Mutating a nanobody against a Novosphingobium NTF2 family protein

The starting design was a nanobody of 112 residues, modelled against a nuclear transport factor 2 (NTF2) family protein from an unclassified Novosphingobium. All structures were computed, and effects on binding were inferred from those models rather than measured. Residues are numbered sequentially along each chain, not by an antibody scheme.

Target: MATPTELVTHFVDLWEKDDGFTEAVNSYFTDNTVWENHGLLTTTGKEQALGFYHEFSKATGMTGMKIDMLAIAETGNKVLTHRIDRIIDANGTEVMTVPVMGIFEIDNGKIAAWRDYFDTLKNSPPSQ

Starting design: EVQLVESGGGLVQAGGSLRLSCVASGIITDRNILAWYRQPPGNERDWVATIWGIWLFYADSVKGRFTVSRDNAKNTLYLQMNSLEPEDTATYYCWDLLRSIWGQGTLVTVSS

Modelled complex:
């Protein structure tokens, strides 16, 4: 049986493949999986997750993703990730780059919950 | 019950410019995903541009000619359209992705 870390690593690795997010959701979500984009929206189950992914792709021109996994750690059935998520359009241009902190809760080889935390503003270091 | 109202459409000569506005009746913030779509006569609605926080996204057909922006203090989304072509003729709609709400549209006609 894959560890929670191995499961999450494979789930994220799939995002970089053609149709990979759809495959990842079909493989690792249940009809009860909660996907929270903190402060934005929360979906439940595969259908809502893929519906949002489709509408987002349409409204951004996204055709692919590239993910830098900066750190990954496991505590019990939870996996914490520090990533850079990059959205790529049909011309190969990075149209969005976002640092993300994510937590995954794993139950019986499936994702029970996935919560991503990220900023939508341009950050500057404090002047002090 | 947020509502979106577009304005600024009209008749313009090819090569000209036009600025569209979309006023929201509720508060918009950097978390909102706001987009412009257009429906050419007899065709389906096509995506034009999106703004989300610091991120701007454009359809290939409008890159370099159109600019999306917003003014959160006025709850308003803008589309600046330059170097207009007859193929830009359409009803333009604003869209709030997260609230799943559309405006009623504003007609832009670009004459030869």
């Amino acid at each position: 049986m894959a560890t929670p870390t191995e499961l999450v690593t494979h789930f994220v690795d799939l995002w970089e493949k053609d149709d990979g997010f759809t495959e990842a959701v079909n493989s690792y979500f249940t009809d009860n999986t909660v996907w929270e984009n903190h402060g934005l929206l929360t979906t439940t189950g595969k259908e809502q997750a893929l519906g949002f992914y489709h509408e987002f792709s349409k409204a951004t021109g996204m055709t692919g993703m590239k993910i830098d996994m900066l750190a990954i750690a496991e505590t019990g059935n939870k996996v914490l990730t520090h990533r850079i998520d990059r959205i790529i359009d049909a011309n190969g241009t990075e149209v969005m780059t976002v640092p993300v902190m994510g937590i995954f809760e794993i139950d019986n080889g499936k994702i029970a919950a996935w919560r991503d935390y990220f900023d939508t503003l341009k950050n500057s270091p404090p002047s002090q | 019950e947020v509502q979106l109202v577009e304005s600024g459409g009209g008749l313009v000569q090819a090569g000209g410019s036009l600025r569209l506005s979309c006023v929201a009746s509720g508060i918009i913030t950097d978390r909102n995903i706001l987009a412009w779509y257009r429906q050419p006569p007899g065709n389906e609605r096509d995506w034009v541009a999106t703004i989300w926080g610091i991120w701007l996204f454009y359809a290939d057909s409008v890159k370099g000619r159109f600019t999306v922006s917003r003014d959160n203090a006025k709850n308003t989304l803008y589309l600046q359209m330059n170097s207009l072509e007859p193929e830009d003729t359409a009803t333009y709609y604003c869209w709030d992705l997260l609230r799943s709400i559309w405006g009623q549209g504003t007609l832009v006609t670009v004459s030869s």

In CDR2, the binder's Trp52 lay against target Leu40, Phe56, Met96, Phe118 and Thr120, with Trp55 and Phe57 alongside on the strand around Met96. Binder Ile54 made a backbone-to-backbone hydrogen bond with target Thr120. In CDR1, Asp30 touched target Leu121, Arg31 hydrogen-bonded to the backbone of target His38 and Phe118, and Ile33 met target Leu40 and Phe56. In CDR3, Leu97 rested on the target helix at Phe52 and Glu55, and Leu98 on target Leu40 and Leu41. Binder Trp47 and Thr50 bonded to the backbone of target Ala59, while framework Asp60 and Lys63 reached target Asn91 and Asp89.

Each mutant was made from the best design so far, called the reference, and compared with it. All mutations were in the binder.

Following Thr50 to Asn and Leu97 to Val, the complex showed greatly impaired predicted binding. No reliable pose emerged. Thr50 in CDR2 had bonded to target Ala59, and Leu97 had covered target Phe52 and Glu55. Altered hydrogen-bond geometry or the shorter reach of valine could have been responsible.

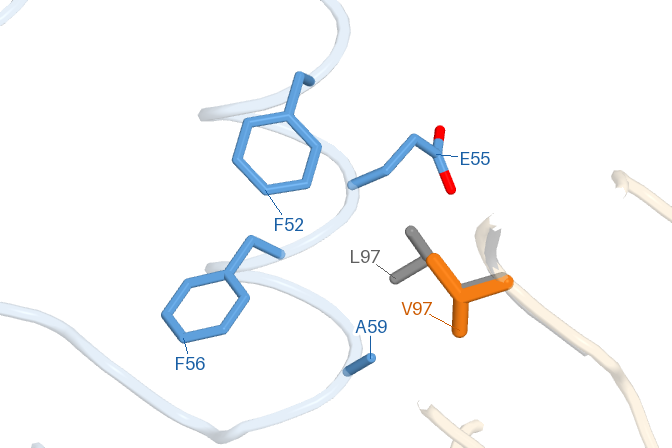
Leu97 to Val near target Phe52 and Glu55, with the mutant laid onto the reference pose; in close-ups the old side chain is gray, the new one orange and the target blue. Dashes in these pictures mark polar contacts in a single prediction; some don't hold up in repeat predictions, and the text doesn't count them.

Asn32 to Ser and Trp55 to Tyr, applied together, yielded a tighter predicted binder, which became the reference. Position 32 in CDR1 made no consistent target contact before or after. Tyr55 kept tryptophan's packing on target Met96 and Thr120, gave up Val98, and added a hydrogen bond to the backbone of Thr97. Binder Arg31 also stopped packing against Thr120. An aromatic ring with a hydroxyl plausibly suited this strand, though neither mutation was tested alone.

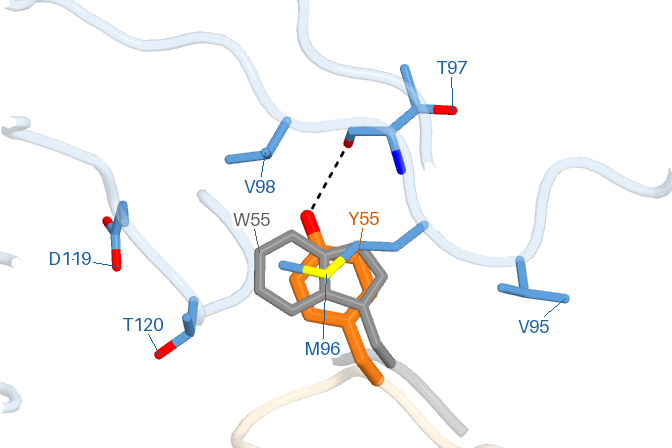
Trp55 to Tyr beside target Met96, Thr97, Val98 and Thr120.

Given Ile54 to Pro and Tyr55 to Phe, the mutant was expected to fall far short of the reference. It could not be placed on the target with confidence. Proline lacks a backbone NH and phenylalanine lacks a hydroxyl, so the hydrogen bonds to target Thr120 and Thr97 were both at risk.

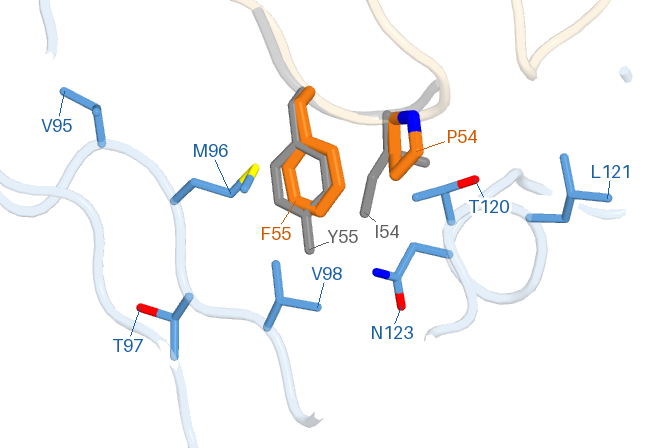
Ile54 to Pro and Tyr55 to Phe near target Thr97, Thr120 and Leu121.

Following Tyr55 to Ile, modelled binding was severely impaired, and no dependable pose was found. Isoleucine offers neither a flat ring to lay over target Met96 and Thr120 nor a polar group for the Thr97 backbone, which may explain the loss.

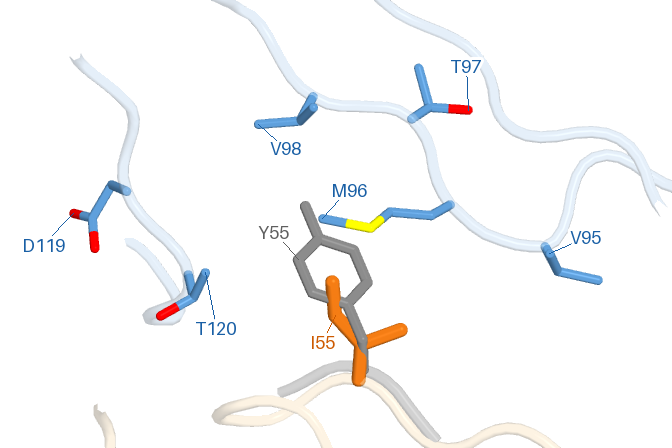
Tyr55 to Ile near target Met96, Thr97 and Thr120, with the mutant laid onto the reference pose.

Asp30 to Gly yielded a binder predicted to be about equivalent to the reference, and was not kept. Packing on target Leu121 dwindled to a graze, and binder Arg31 lost its bond to target His38. Neither the aspartate nor that bond appeared essential.

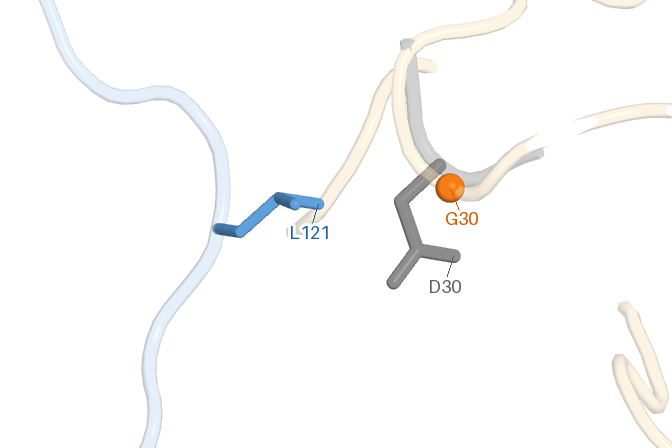
Asp30 to Gly beside target Leu121.

Given Arg31 to Thr, the mutant was expected to bind far less well than the reference. The pose shifted, and the short threonine lay against target Glu55 instead of reaching His38. Binder Ile54 lost its bond to target Thr120 and its packing on Leu121 and Lys122, suggesting that position 31 helped to seat CDR2.

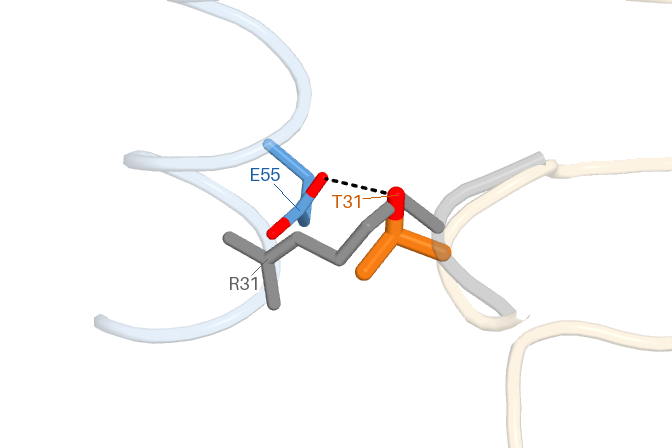
Arg31 to Thr near target Glu55, with the reference binder laid onto the new pose.

Following Asp30 to Asn and Arg31 to Tyr, predicted binding was greatly impaired. Asn30 left target Leu121 and only brushed Asn123, while Tyr31 packed against Gly39 and Leu121 in place of the His38 bond. Binder Ile54 lost its hold on target Thr120 and Leu121, and Tyr55 came off Thr120. A rigid ring may have fitted less well than flexible arginine, but the two mutations could not be separated.

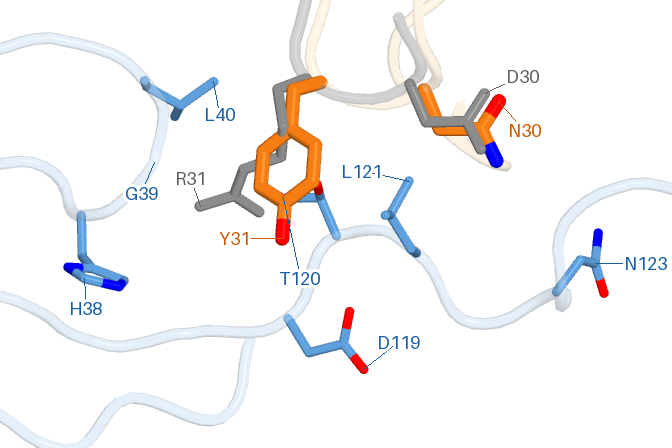
Asp30 to Asn and Arg31 to Tyr near target His38, Gly39, Leu121 and Asn123.

Gly53 to Lys and Leu97 to Gly yielded a far looser predicted binder with no credible pose. Gly53 in CDR2 had just grazed target Thr120, perhaps leaving no room for lysine. Glycine at 97 removed the side chain that had covered target Phe52 and Glu55. Either could have sufficed.

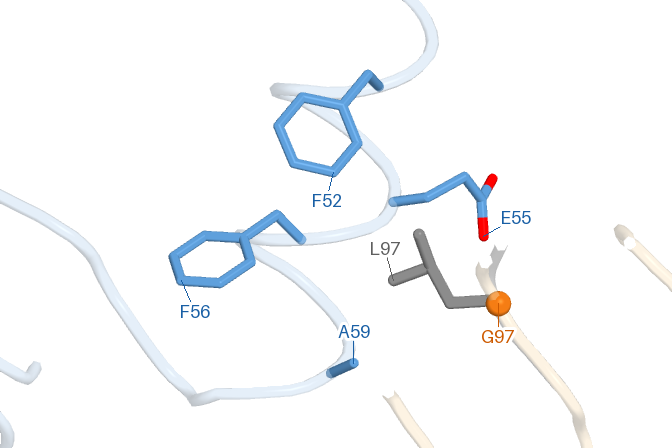
Leu97 to Gly near target Phe52 and Glu55, with the mutant laid onto the reference pose.

Given Tyr55 to Leu, the mutant was expected to fall well below the reference, by a large margin. As with isoleucine, the pose was uncertain. Hydrophobic bulk alone seemed unable to replace a ring carrying a polar group beside target Met96 and Thr97.

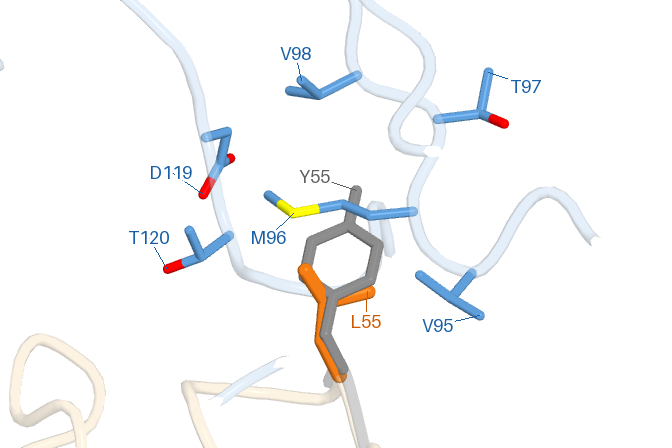
Tyr55 to Leu near target Met96, Thr97 and Thr120, with the mutant laid onto the reference pose.

Following Arg31 to Leu, the complex showed impaired predicted binding. Leu31 traded the bond to target His38 for packing on Leu121, which binder Ile54 no longer reached. The loss was milder than with threonine, perhaps because leucine retained more of arginine's aliphatic length.

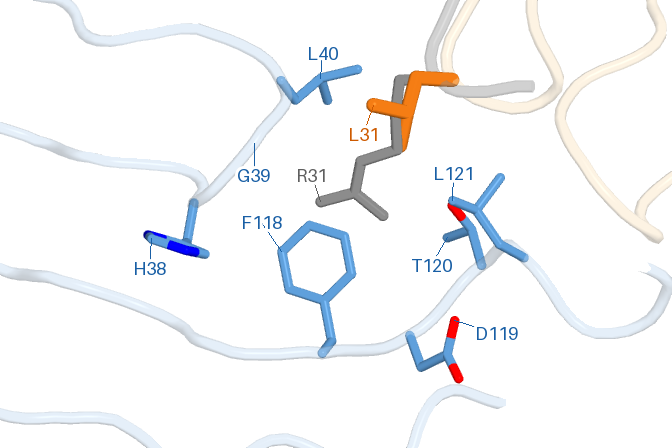
Arg31 to Leu near target His38 and Leu121.

Arg31 to Gly yielded a much looser binder in the model. The pose moved, leaving Gly31 in faint contact with target Glu55 and binder Ile54 off target Leu121. As with threonine, a small residue here seemed to let the binder slip.

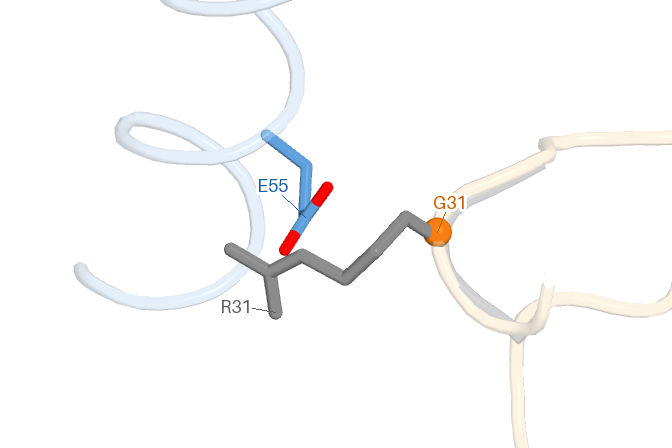
Arg31 to Gly near target Glu55, with the reference binder laid onto the new pose.

Given Leu98 to Val, the mutant was expected to surpass the reference, and it took its place. The smaller CDR3 side chain stayed on target Leu40 but no longer registered against Leu41. Elsewhere, binder Asp60 was no longer close to the like charge of target Asp89. Reduced repulsion may have helped, but the local contacts did not explain the gain.

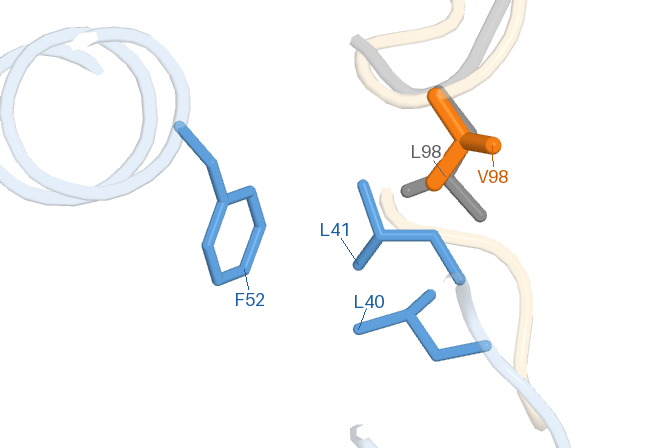
Leu98 to Val beside target Leu40 and Leu41.

Following Gly53 to Ala, computed binding was greatly impaired. The added methyl pressed against target Thr120, which glycine had only skimmed. Backbone hydrogen bonds from binder Asp30 and Ile54 to Thr120, both present in this reference, disappeared, as did the packing of Ile54 on target Leu121. Even a small side chain apparently wedged the loops apart.

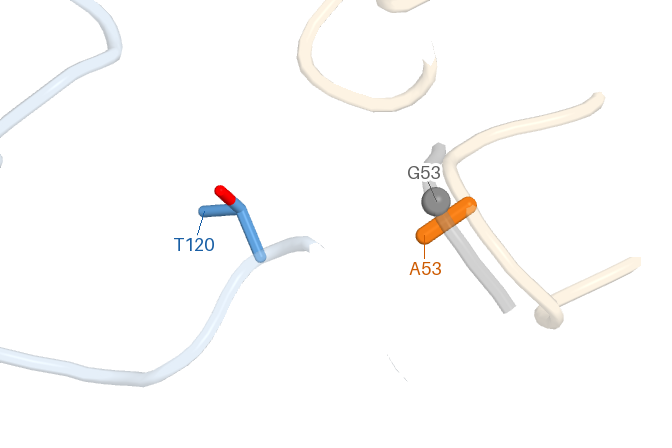
Gly53 to Ala beside target Thr120.

Phe57 to Ile yielded a looser predicted binder. Isoleucine touched the same target residues, Thr60, Val95 and Met96, and binder Tyr55 even gained target Val98. The contacts did not account for the loss, though a broad ring may have covered this patch better.

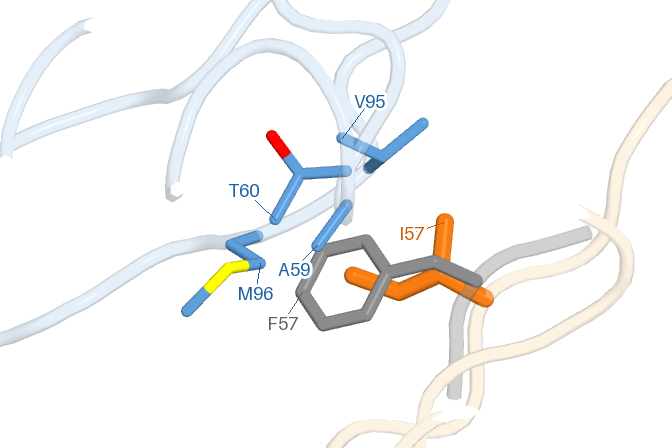
Phe57 to Ile among target Thr60, Val95 and Met96.

Given Asp30 to Pro, the mutant was expected to outperform the reference, and it became the new one. Pro30 kept the packing on target Leu121 but lost the backbone bond to Thr120. Binder Arg31 gave up its bonds to target His38 and Phe118 and settled against Leu121. Proline may have stiffened CDR1 while offering leucine a nonpolar neighbor. The result also suggested that arginine mattered more for its shape than for those bonds.

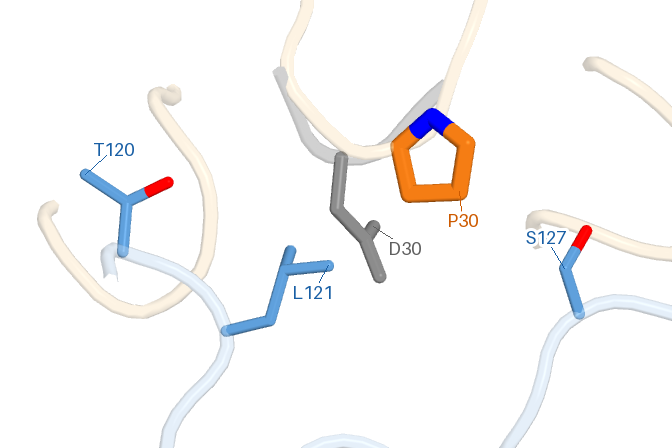
Asp30 to Pro beside target Thr120 and Leu121.

Following Ile33 to Val and Ile54 to His, predicted binding dropped sharply. Val33 held target Leu40 but lost Phe56. His54 kept the backbone bond to target Thr120 and added hydrogen bonds to the backbone of Thr120 and Lys122, but left Leu121, as did binder Arg31. Binder Tyr55 gained target Val98 and Leu97 gained Phe56. The new contacts seemingly failed to offset the lost hydrophobic packing.

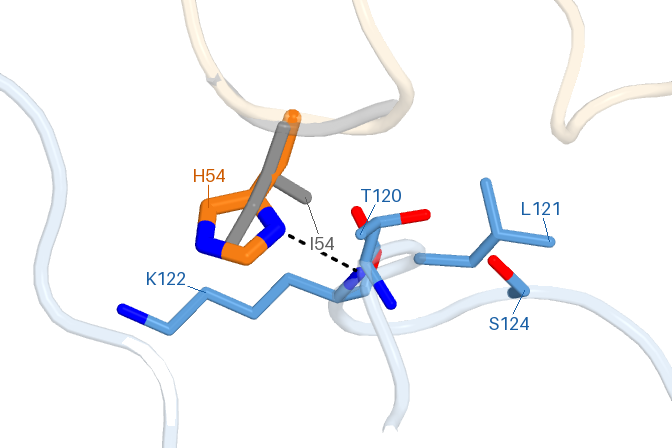
Ile54 to His beside target Thr120, Leu121 and Lys122.

Leu97 to Pro yielded a far looser modelled binder. Proline touched target Glu55 but not Phe52. Binder Pro30 and Arg31 came off target Leu121, and Ile54 off Lys122, while Thr50 gained packing on Ala59 and Tyr55 on Asn123. As in the mutants carrying valine or glycine here, a side chain too short for Phe52 was a plausible cause.

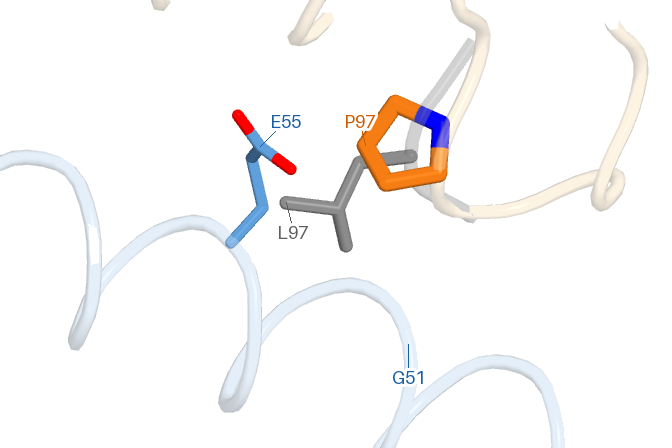
Leu97 to Pro near target Gly51 and Glu55, with the reference binder laid onto the new pose.

Given Ile33 to Val alone, the mutant was expected to fall far short of the reference. Val33 again kept target Leu40 and lost Phe56, and binder Leu97 picked up Phe56 without apparently compensating. Removing one methylene was thus enough for a large predicted loss, leaving the effect of His54 in the earlier pair unresolved.

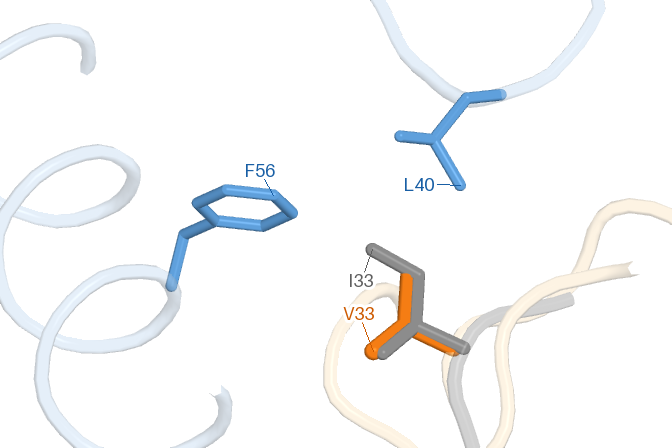
Ile33 to Val beside target Leu40 and Phe56.

The best design carried Asp30 to Pro, Asn32 to Ser, Trp55 to Tyr and Leu98 to Val. It was predicted to bind far better than the start, with a confidently modelled interface in which Val98 touched both target Leu40 and Leu41.

Final design: EVQLVESGGGLVQAGGSLRLSCVASGIITPRSILAWYRQPPGNERDWVATIWGIYLFYADSVKGRFTVSRDNAKNTLYLQMNSLEPEDTATYYCWDLVRSIWGQGTLVTVSS

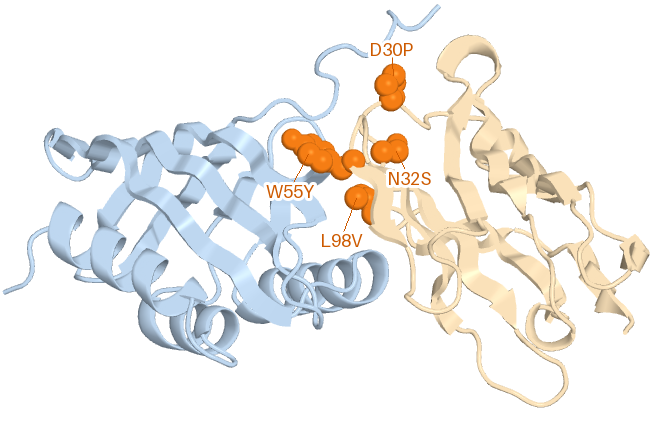
The final complex, with the target pale blue, the binder pale orange and side chains differing from the start as orange spheres.

Overall, the predictions favored close hydrophobic cover of target Leu40, Phe52 and Phe56, supplied by binder Ile33, Leu97, the smaller Val98 and the central Trp52, which was never varied. Along the target's Met96 strand they favored aromatic residues: Phe57, and Tyr55 with its bond to the Thr97 backbone. At target Thr120 and Leu121 they favored Gly53 for clearance, Ile54 with its backbone bond, Pro30, and the long, flexible Arg31. Binder Trp47, Thr50, Asp60 and Lys63 remained as supporting contacts, without being tested individually. The models argued against shortening positions 31, 33 or 97, adding a side chain at 53, or putting aliphatic residues at 55 or 57.